Designing a minibinder against a Bacillaceae spore coat protein

The target is a spore coat protein from the Bacillaceae, or possibly one domain of it.

Target sequence: MLKMTDTGLMAEHLVIHDGVMHRLMDNKLHVQDEKLREIISKQIDILKDHAVTMSKMLGAEESINFDDKNTNTDKHASTVYRDRHIALDGMFTANALAKENYSHSTVMKNKGVKETHVRMAMDQLEIAKEYEKIIKENKWTVQPSSSSEERSQIVKNFKELIG

The site studied was a largely helical surface with adjoining loops, near the target's N-terminus. The binder was an 81-residue miniprotein.

Starting binder: MSDAEAFSRIAERALDVVFEKMEEFLDSVSSGDADDDDDDDEEYFLYLLRKALRYRGYFRDPREFWAAYQRVYDRFEELFG

Computed backbone of the complex, before any changes:
């Protein structure tokens, strides 16, 4: 049986999915790299699947049809995106949704809803990994590396702390 | 209907379900069936009431939103005020 907590959190997720979907469709429209476009498309498909899943759990599925045909999305060319910014935004979005899904799962009371949101969090982490890979391949961010010496010192300090 | 518009309709429907669950809770309190329920339900009712206000723009007809909102608010105040 659904509790008000389960219902309210899923409704809020669906509202968030609406806002995120508009942004991802805009990213897809403006991206140039075909591999990056494929990642965005997969992210959109996962959000559609999650929305359908939550709507079914809410008992509200009656009229949900996502049309494969496309799209008359309005093109607003007011901002020129670089693929770097699109990829970073998409990765941030996937990580944020993973955090929200998992955080909500910890307070959800219906076992099926809780387990579903854990799975939804994992789906988002897989998307974030795909973005991370293309970001690294294109050197679109700088991430300092640690040396083995630095890592060894961390372990040594920890061992001294705990005795 | 575009995928973007479909998401907006899903969000509107989800908010309708929130009101349905709020009314179900109030019905259970009125009948006495909710006496064994967790106190969290009352707190989450108030949380949902505030969330509904935040997202009222998803209702295509503001009059329907405010009618539903006032109905659950007035019933809550009568039962818990």
């Amino acid at each position: 049986m659904l509790k008000m907590t389960d219902t309210g959190l899923m409704a809020e997720h669906l509202v968030i999915h609406d806002g995120v979907m508009h942004r991802l469709m805009d990213n897809k429209l403006h991206v140039q790299d075909e591999k990056l476009r494929e990642i965005i498309s997969k992210q959109i498909d996962i959000l559609k699947d999650h929305a359908v899943t939550m709507s079914k759990m809410l008992g509200a599925e009656e009229s949900i049809n996502f049309d494969d045909k496309n799209t008359n999305t309005d093109k607003h060319a007011s901002t020129v995106y670089r693929d770097r910014h699109i990829a970073l935004d998409g990765m941030f979005t996937a990580n944020a949704l993973a955090k929200e899904n998992y955080s909500h799962s910890t307070v959800m009371k219906n076992k099926g809803v809780k387990e579903t949101h854990v799975r939804m969090a994992m789906d988002q982490l897989e998307i974030a990994k795909e973005y991370e890979k293309i970001i690294k391949e294109n050197k679109w961010t700088v991430q300092p590396s640690s040396s083995s010496e630095e890592r060894s010192q961390i372990v040594k300090n920890f061992k001294e702390l705990i005795g | 209907m575009s995928d973007a518009e479909a998401f907006s309709r899903i969000a509107e429907r989800a908010l309708d379900v929130v009101f349905e669950k709020m009314e179900e809770f109030l019905d259970s309190v009125s009948s006495g069936d909710a006496d064994d329920d967790d106190d969290d339900d009352e707190e989450y009712f108030l949380y949902l009431l505030r969330k509904a206000l935040r997202y009222r723009g998803y209702f295509r007809d503001p009059r329907e939103f405010w009618a539903a909102y006032q109905r659950v608010y007035d019933r809550f105040e009568e039962l818990f005020g």

All structures and binding outcomes here were computed, not measured. Each trial mutated the best binder so far, called the reference, and was compared with it.

Trial 1. Ala11Val, in the binder's first helix, raised predicted affinity. The starting design had no reliable pose, whereas Val11 settled against target Leu14 and Val15. Its branched side chain probably gave this nonpolar patch more to grip. The variant became the reference.

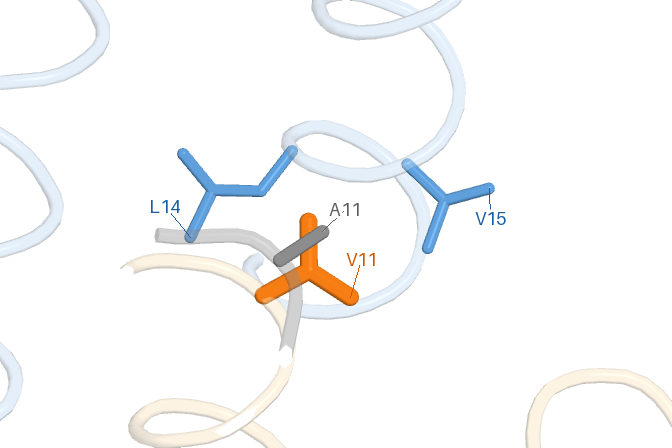
Ala11Val beside target Leu14 and Val15, with the old side chain gray, the new one orange and target residues blue. These views use one predicted model apiece and draw its polar contacts as dashes; some don't hold up in repeat predictions, and the text doesn't count them.

Trial 2. Asp3Glu/Ala6Gln/Phe7His/Phe25Trp scored far below the reference, and the pose became uncertain. Binder Asp3 had formed a salt bridge with target Lys48, and Phe7 had nestled among target His17, Asp18, Met21, Ala51 and Phe66. Polar histidine may have suited that pocket poorly, but no mutation was isolated.

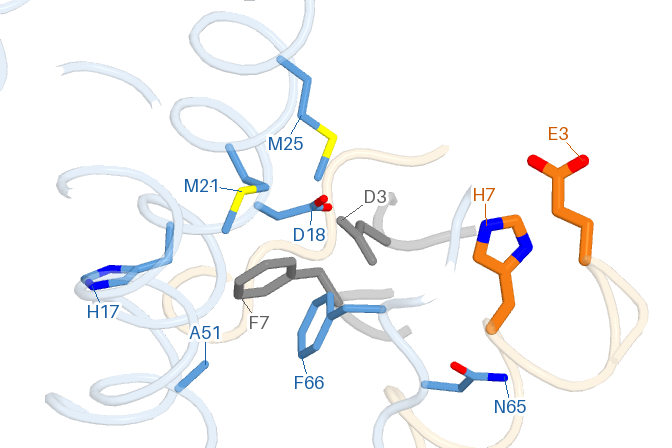
Phe7His and Asp3Glu, laid onto the earlier pose, near target His17, Asp18, Met21, Met25 and Phe66.

Trial 3. With Val17Ala, the modelled interaction got much stronger. Alanine kept valine's contact with target Leu58 and added Ala60, while binder Ala14 reached target Leu14. A smaller side chain may have let the first helix sit more snugly. This mutation was carried forward.

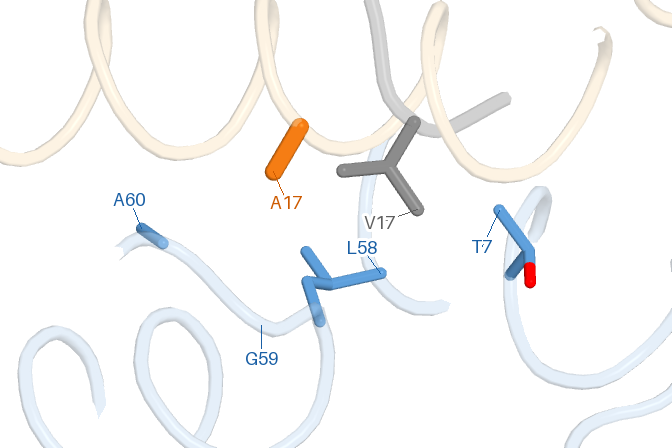
Val17Ala near target Thr7, Leu58, Gly59 and Ala60.

Trial 4. Ser8Glu/Ile10Met/Phe25Ser/Asp36Tyr was computed to be highly unfavorable, leaving no dependable pose. Binder Ser8 had hydrogen-bonded to target Asp18, which glutamate might repel, and serine at 25 gave up the ring that had touched target Met4. Either change could have contributed.

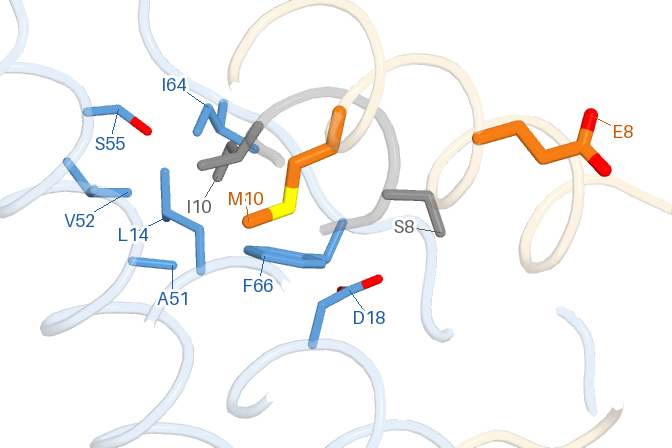
Ile10Met and Ser8Glu near target Leu14, Asp18, Ala51, Ile64 and Phe66.

Trial 5. Predicted affinity fell with Ala6Ile/Arg9Gln/Val11Ile/Asp41Asn. Both isoleucines extended their contacts, but binder residue 9 nearly let go of target Ile64, and loop residue 41 lost target Lys3 and its hydrogen bond to the Met4 backbone. These losses may have outweighed the added packing.

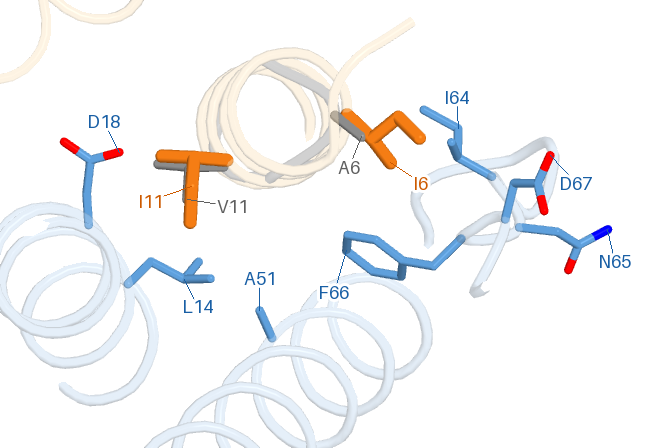
Ala6Ile and Val11Ile near target Leu14, Asp18, Ile64 and Phe66.

Trial 6. Tyr44Glu, in the second helix, was predicted to be very harmful. Tyrosine had covered target Met4, Thr5 and Gly8; glutamate gained a hydrogen bond to Thr5 but lost Gly8. In this background, the new bond apparently did not make up for the ring.

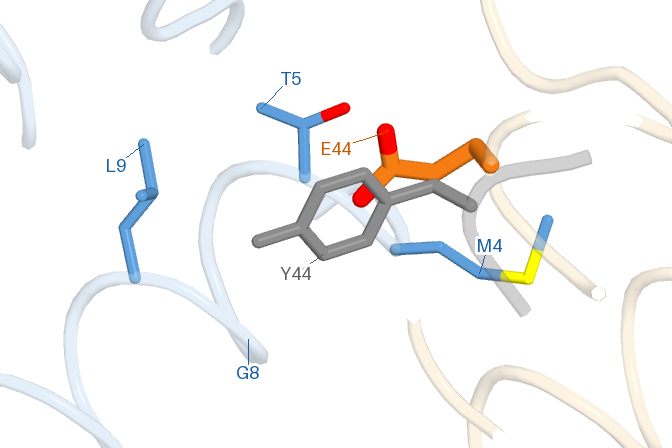
Tyr44Glu near target Met4, Thr5 and Gly8.

Trial 7. Lys21Trp sharply weakened the modelled interaction. Lysine had lain along target Leu2, Thr7 and Leu58. Tryptophan left Leu58, added Lys3 and Met4, and hydrogen-bonded to the Leu2 backbone. Its bulk may have nudged the helix, since binder Ala14 and Leu15 also lost contacts.

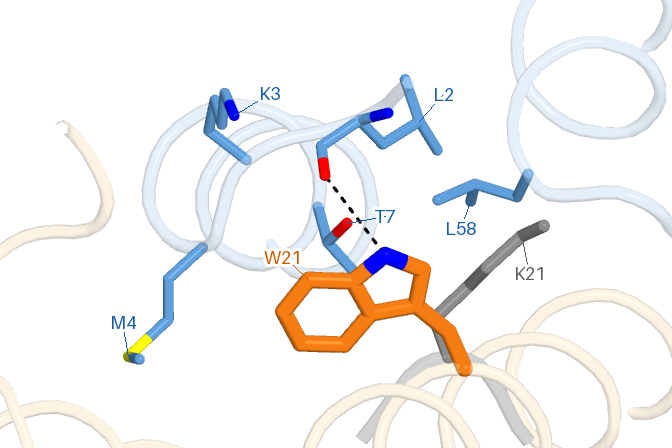
Lys21Trp near target Leu2, Lys3, Met4, Thr7 and Leu58.

Trial 8. Met22Leu scored far below the reference. Both side chains only grazed target Met4, and although contacts shifted elsewhere along the first helix, they did not explain so large a drop.

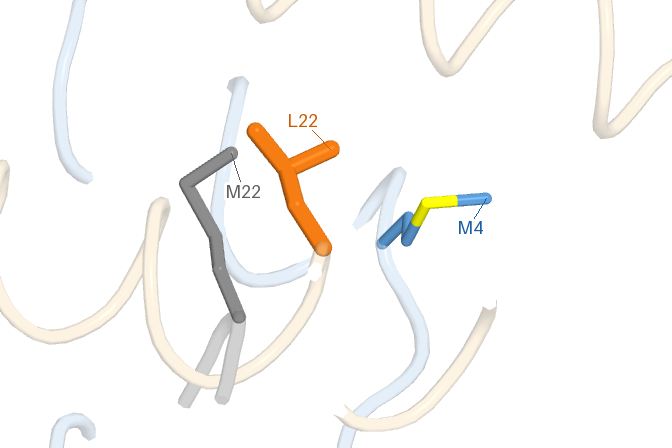
Met22Leu beside target Met4.

Trial 9. Leu48Ala lowered predicted affinity steeply. From the second helix, leucine had rested on target Gly8, whereas alanine made no lasting contact. Glycine has no side chain, so a large binder residue was probably needed to fill the space above it.

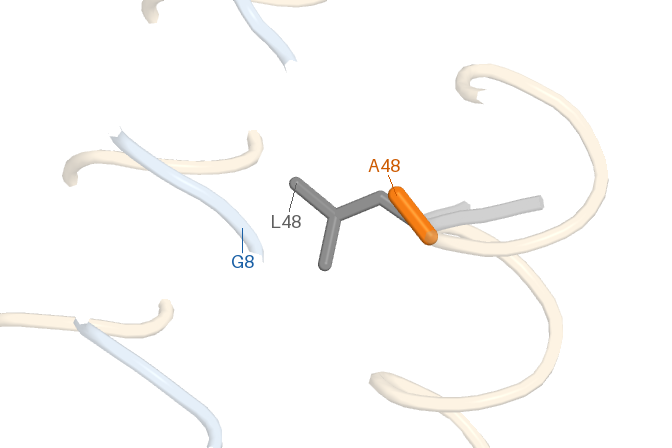
Leu48Ala beside target Gly8.

Trial 10. Ile10Tyr was computed to be unfavorable. Isoleucine had fitted among target Ala51, Ile64 and Phe66. Tyrosine reached Val52 and Ser55 but gave up Phe66, suggesting that a compact aliphatic side chain suited this hollow better than a long ring.

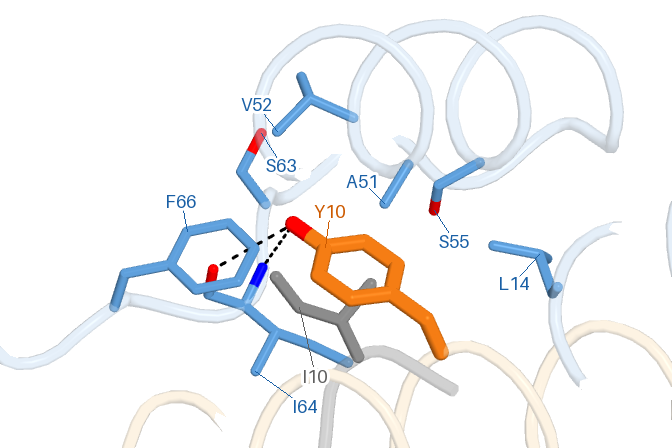
Ile10Tyr near target Ala51, Val52, Ser55, Ile64 and Phe66.

Trial 11. Ala14Tyr made the modelled interaction much weaker, and the binder could no longer be placed reliably. Alanine had sat against target Leu14 and Ser55, where there was probably no room for a ring.

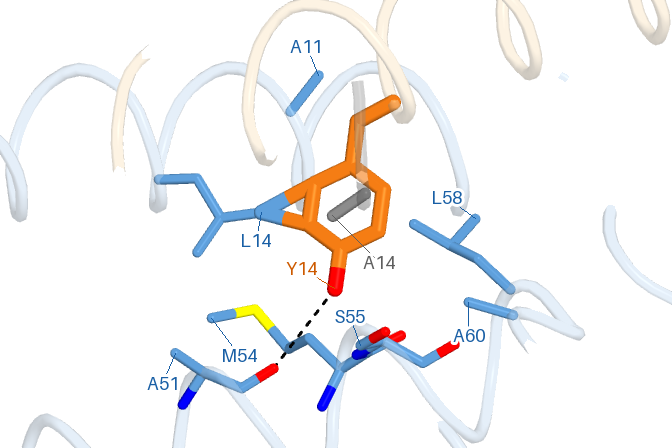
Ala14Tyr near target Ala11, Leu14, Ser55 and Leu58.

Trial 12. Arg13Gln was predicted to be harmless, scoring about level with the reference. Both side chains leaned on target Ile64, so the charge seemed dispensable. The reference kept arginine.

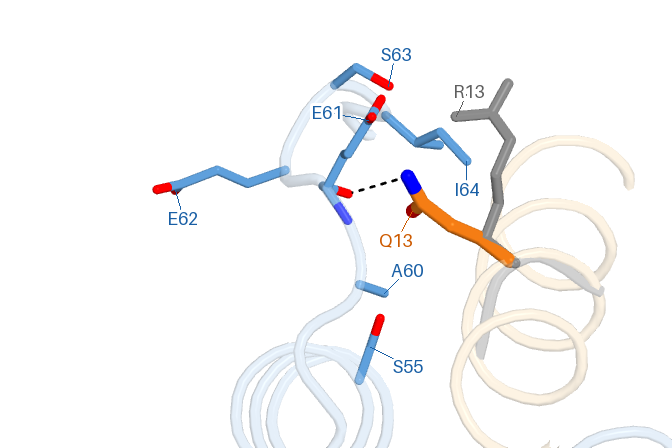
Arg13Gln near target Ser55, Glu61 and Ile64.

Trial 13. Predicted affinity rose with Ala4Leu/Phe7Met/Asp40Glu/Tyr44Glu. Binder Leu4 added target Met21 and His22 to alanine's contact with Met25, while flexible Met7 occupied phenylalanine's pocket, gaining target Leu14 and losing Lys48. Binder residue 40 traded a salt bridge with target Lys109 for packing on Lys3 and Met4 and a hydrogen bond to the Met4 backbone. Glu44, which touched only Met4, had been very unfavorable alone, so its companions presumably offset or altered its effect. None could be credited individually, and all four entered the reference.

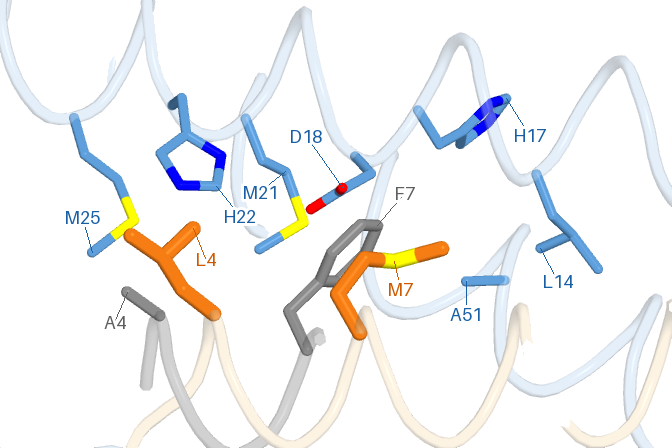
Phe7Met and Ala4Leu near target Leu14, His17, Met21, His22 and Met25.

Trial 14. Met22His/Phe25Tyr/Asp39Glu/Tyr73Arg was computed to be strongly unfavorable, with no settled pose. Binder Phe25 had touched target Met4, and Asp39 had paired with target Lys109. Tyr73 had no regular target contact, though replacing it might have disturbed the binder's fold. The cause remained unresolved.

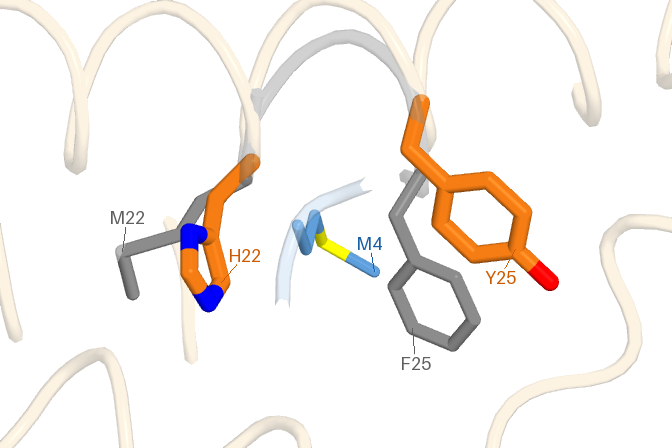
Met22His and Phe25Tyr beside target Met4.

Trial 15. Ser2Tyr, at the binder's N-terminus, scored below the reference. Serine had only brushed target Asn70, whereas tyrosine lay against Met25. The added packing offered no explanation for the decline.

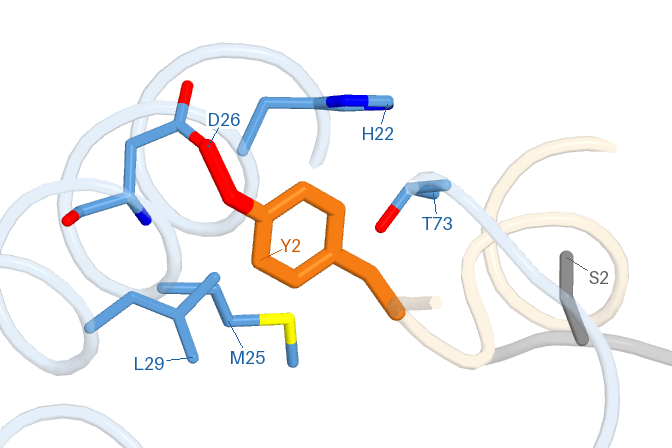
Ser2Tyr, with the old binder laid onto the new pose, near target His22, Met25 and Asp26.

Trial 16. Asp3Val/Leu4Thr/Ile10Phe/Glu44Lys cut predicted affinity sharply. Binder Val3 could form neither the salt bridge to target Lys48 nor the hydrogen bond to the Asp67 backbone, and Thr4 lost target Met21. Binder Phe10, like tyrosine earlier, left target Phe66 for Val52 and Ser55. Each was a plausible contributor.

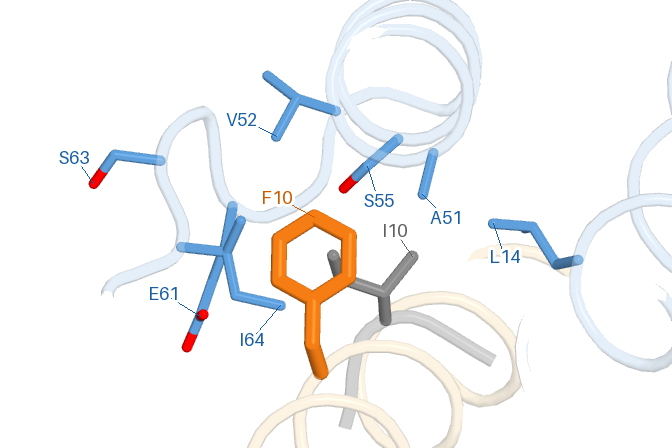
Ile10Phe near target Ala51, Val52, Ser55, Glu61 and Ile64.

Trial 17. Ile10Gln/Lys21Glu/Glu40Val/Leu48Ser was predicted to be severely harmful, and no trustworthy pose emerged. Binder positions 10 and 48 turned polar where they had met nonpolar target residues, while 21 and 40 lost side chains that had hydrogen-bonded to the target's backbone. Their effects could not be separated.

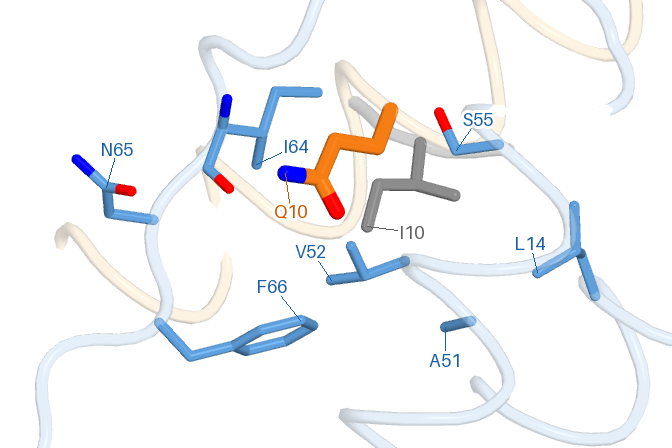
Ile10Gln, laid onto the earlier pose, near target Leu14, Ala51, Ile64 and Phe66.

Trial 18. The modelled interaction got far weaker with Leu4Ile/Ala17Leu/Lys21Leu/Glu44Leu. Binder Ile4 lost target Met21 and Met25, Leu17 moved from target Leu58 to Thr7, and Leu21 could not hydrogen-bond to the target's Leu2 backbone. Crowding at 17 would agree with trial 3, but was not isolated here.

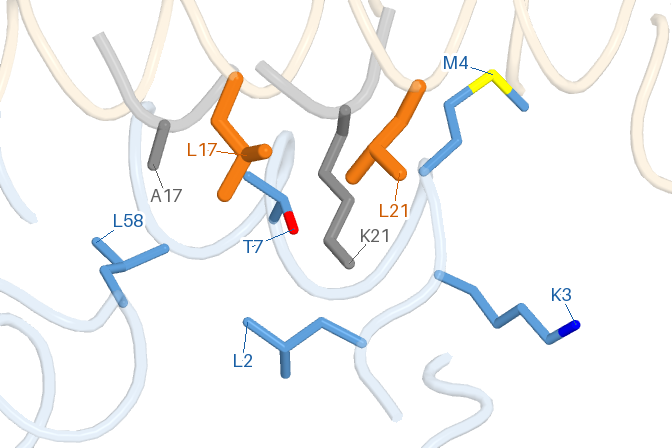
Lys21Leu and Ala17Leu near target Leu2, Met4, Thr7 and Leu58.

The best design came from trial 13 and carried Ala4Leu/Phe7Met/Ala11Val/Val17Ala/Asp40Glu/Tyr44Glu. It scored far above the start, and its interface was predicted with confidence.

Final binder: MSDLEAMSRIVERALDAVFEKMEEFLDSVSSGDADDDDDEDEEEFLYLLRKALRYRGYFRDPREFWAAYQRVYDRFEELFG

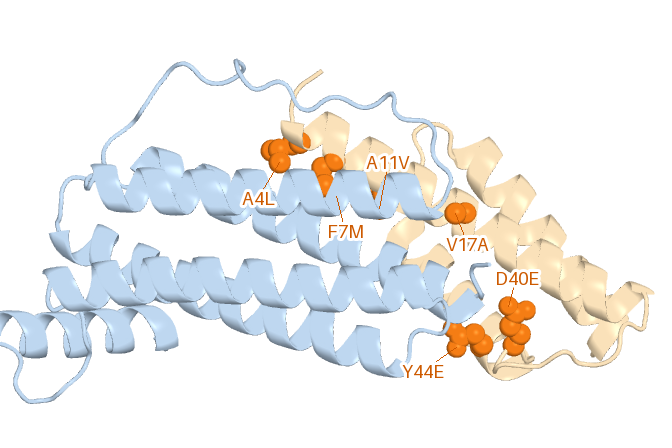
The final complex, with the target pale blue, the binder pale orange and side chains that differ from the start as orange spheres.

For this target, the predictions favor a first helix with nonpolar side chains of well-matched size. Binder Leu4 and Met7 covered the region around target Met21, Ile10 met target Leu14, Ile64 and Phe66, and Val11 met target Leu14 and Val15. Alanine was preferred at binder positions 14 and 17. Further along, binder Phe25, Phe45 and Leu48 gathered around target Met4.

Polar contacts framed this core, although most were never tested alone. Binder Asp3, Asp39 and Lys51 paired with target Lys48, Lys109 and Glu12, respectively. Binder Lys21 and Glu40 hydrogen-bonded to the target's N-terminal backbone, and Tyr58 to target Asp18. Binder position 13 accepted arginine or glutamine.

The predictions argue against large rings at binder positions 2, 10, 14 and 21, shrinking Leu48, replacing Met22 with leucine, and introducing Glu44 on its own. They favor close fit over added bulk.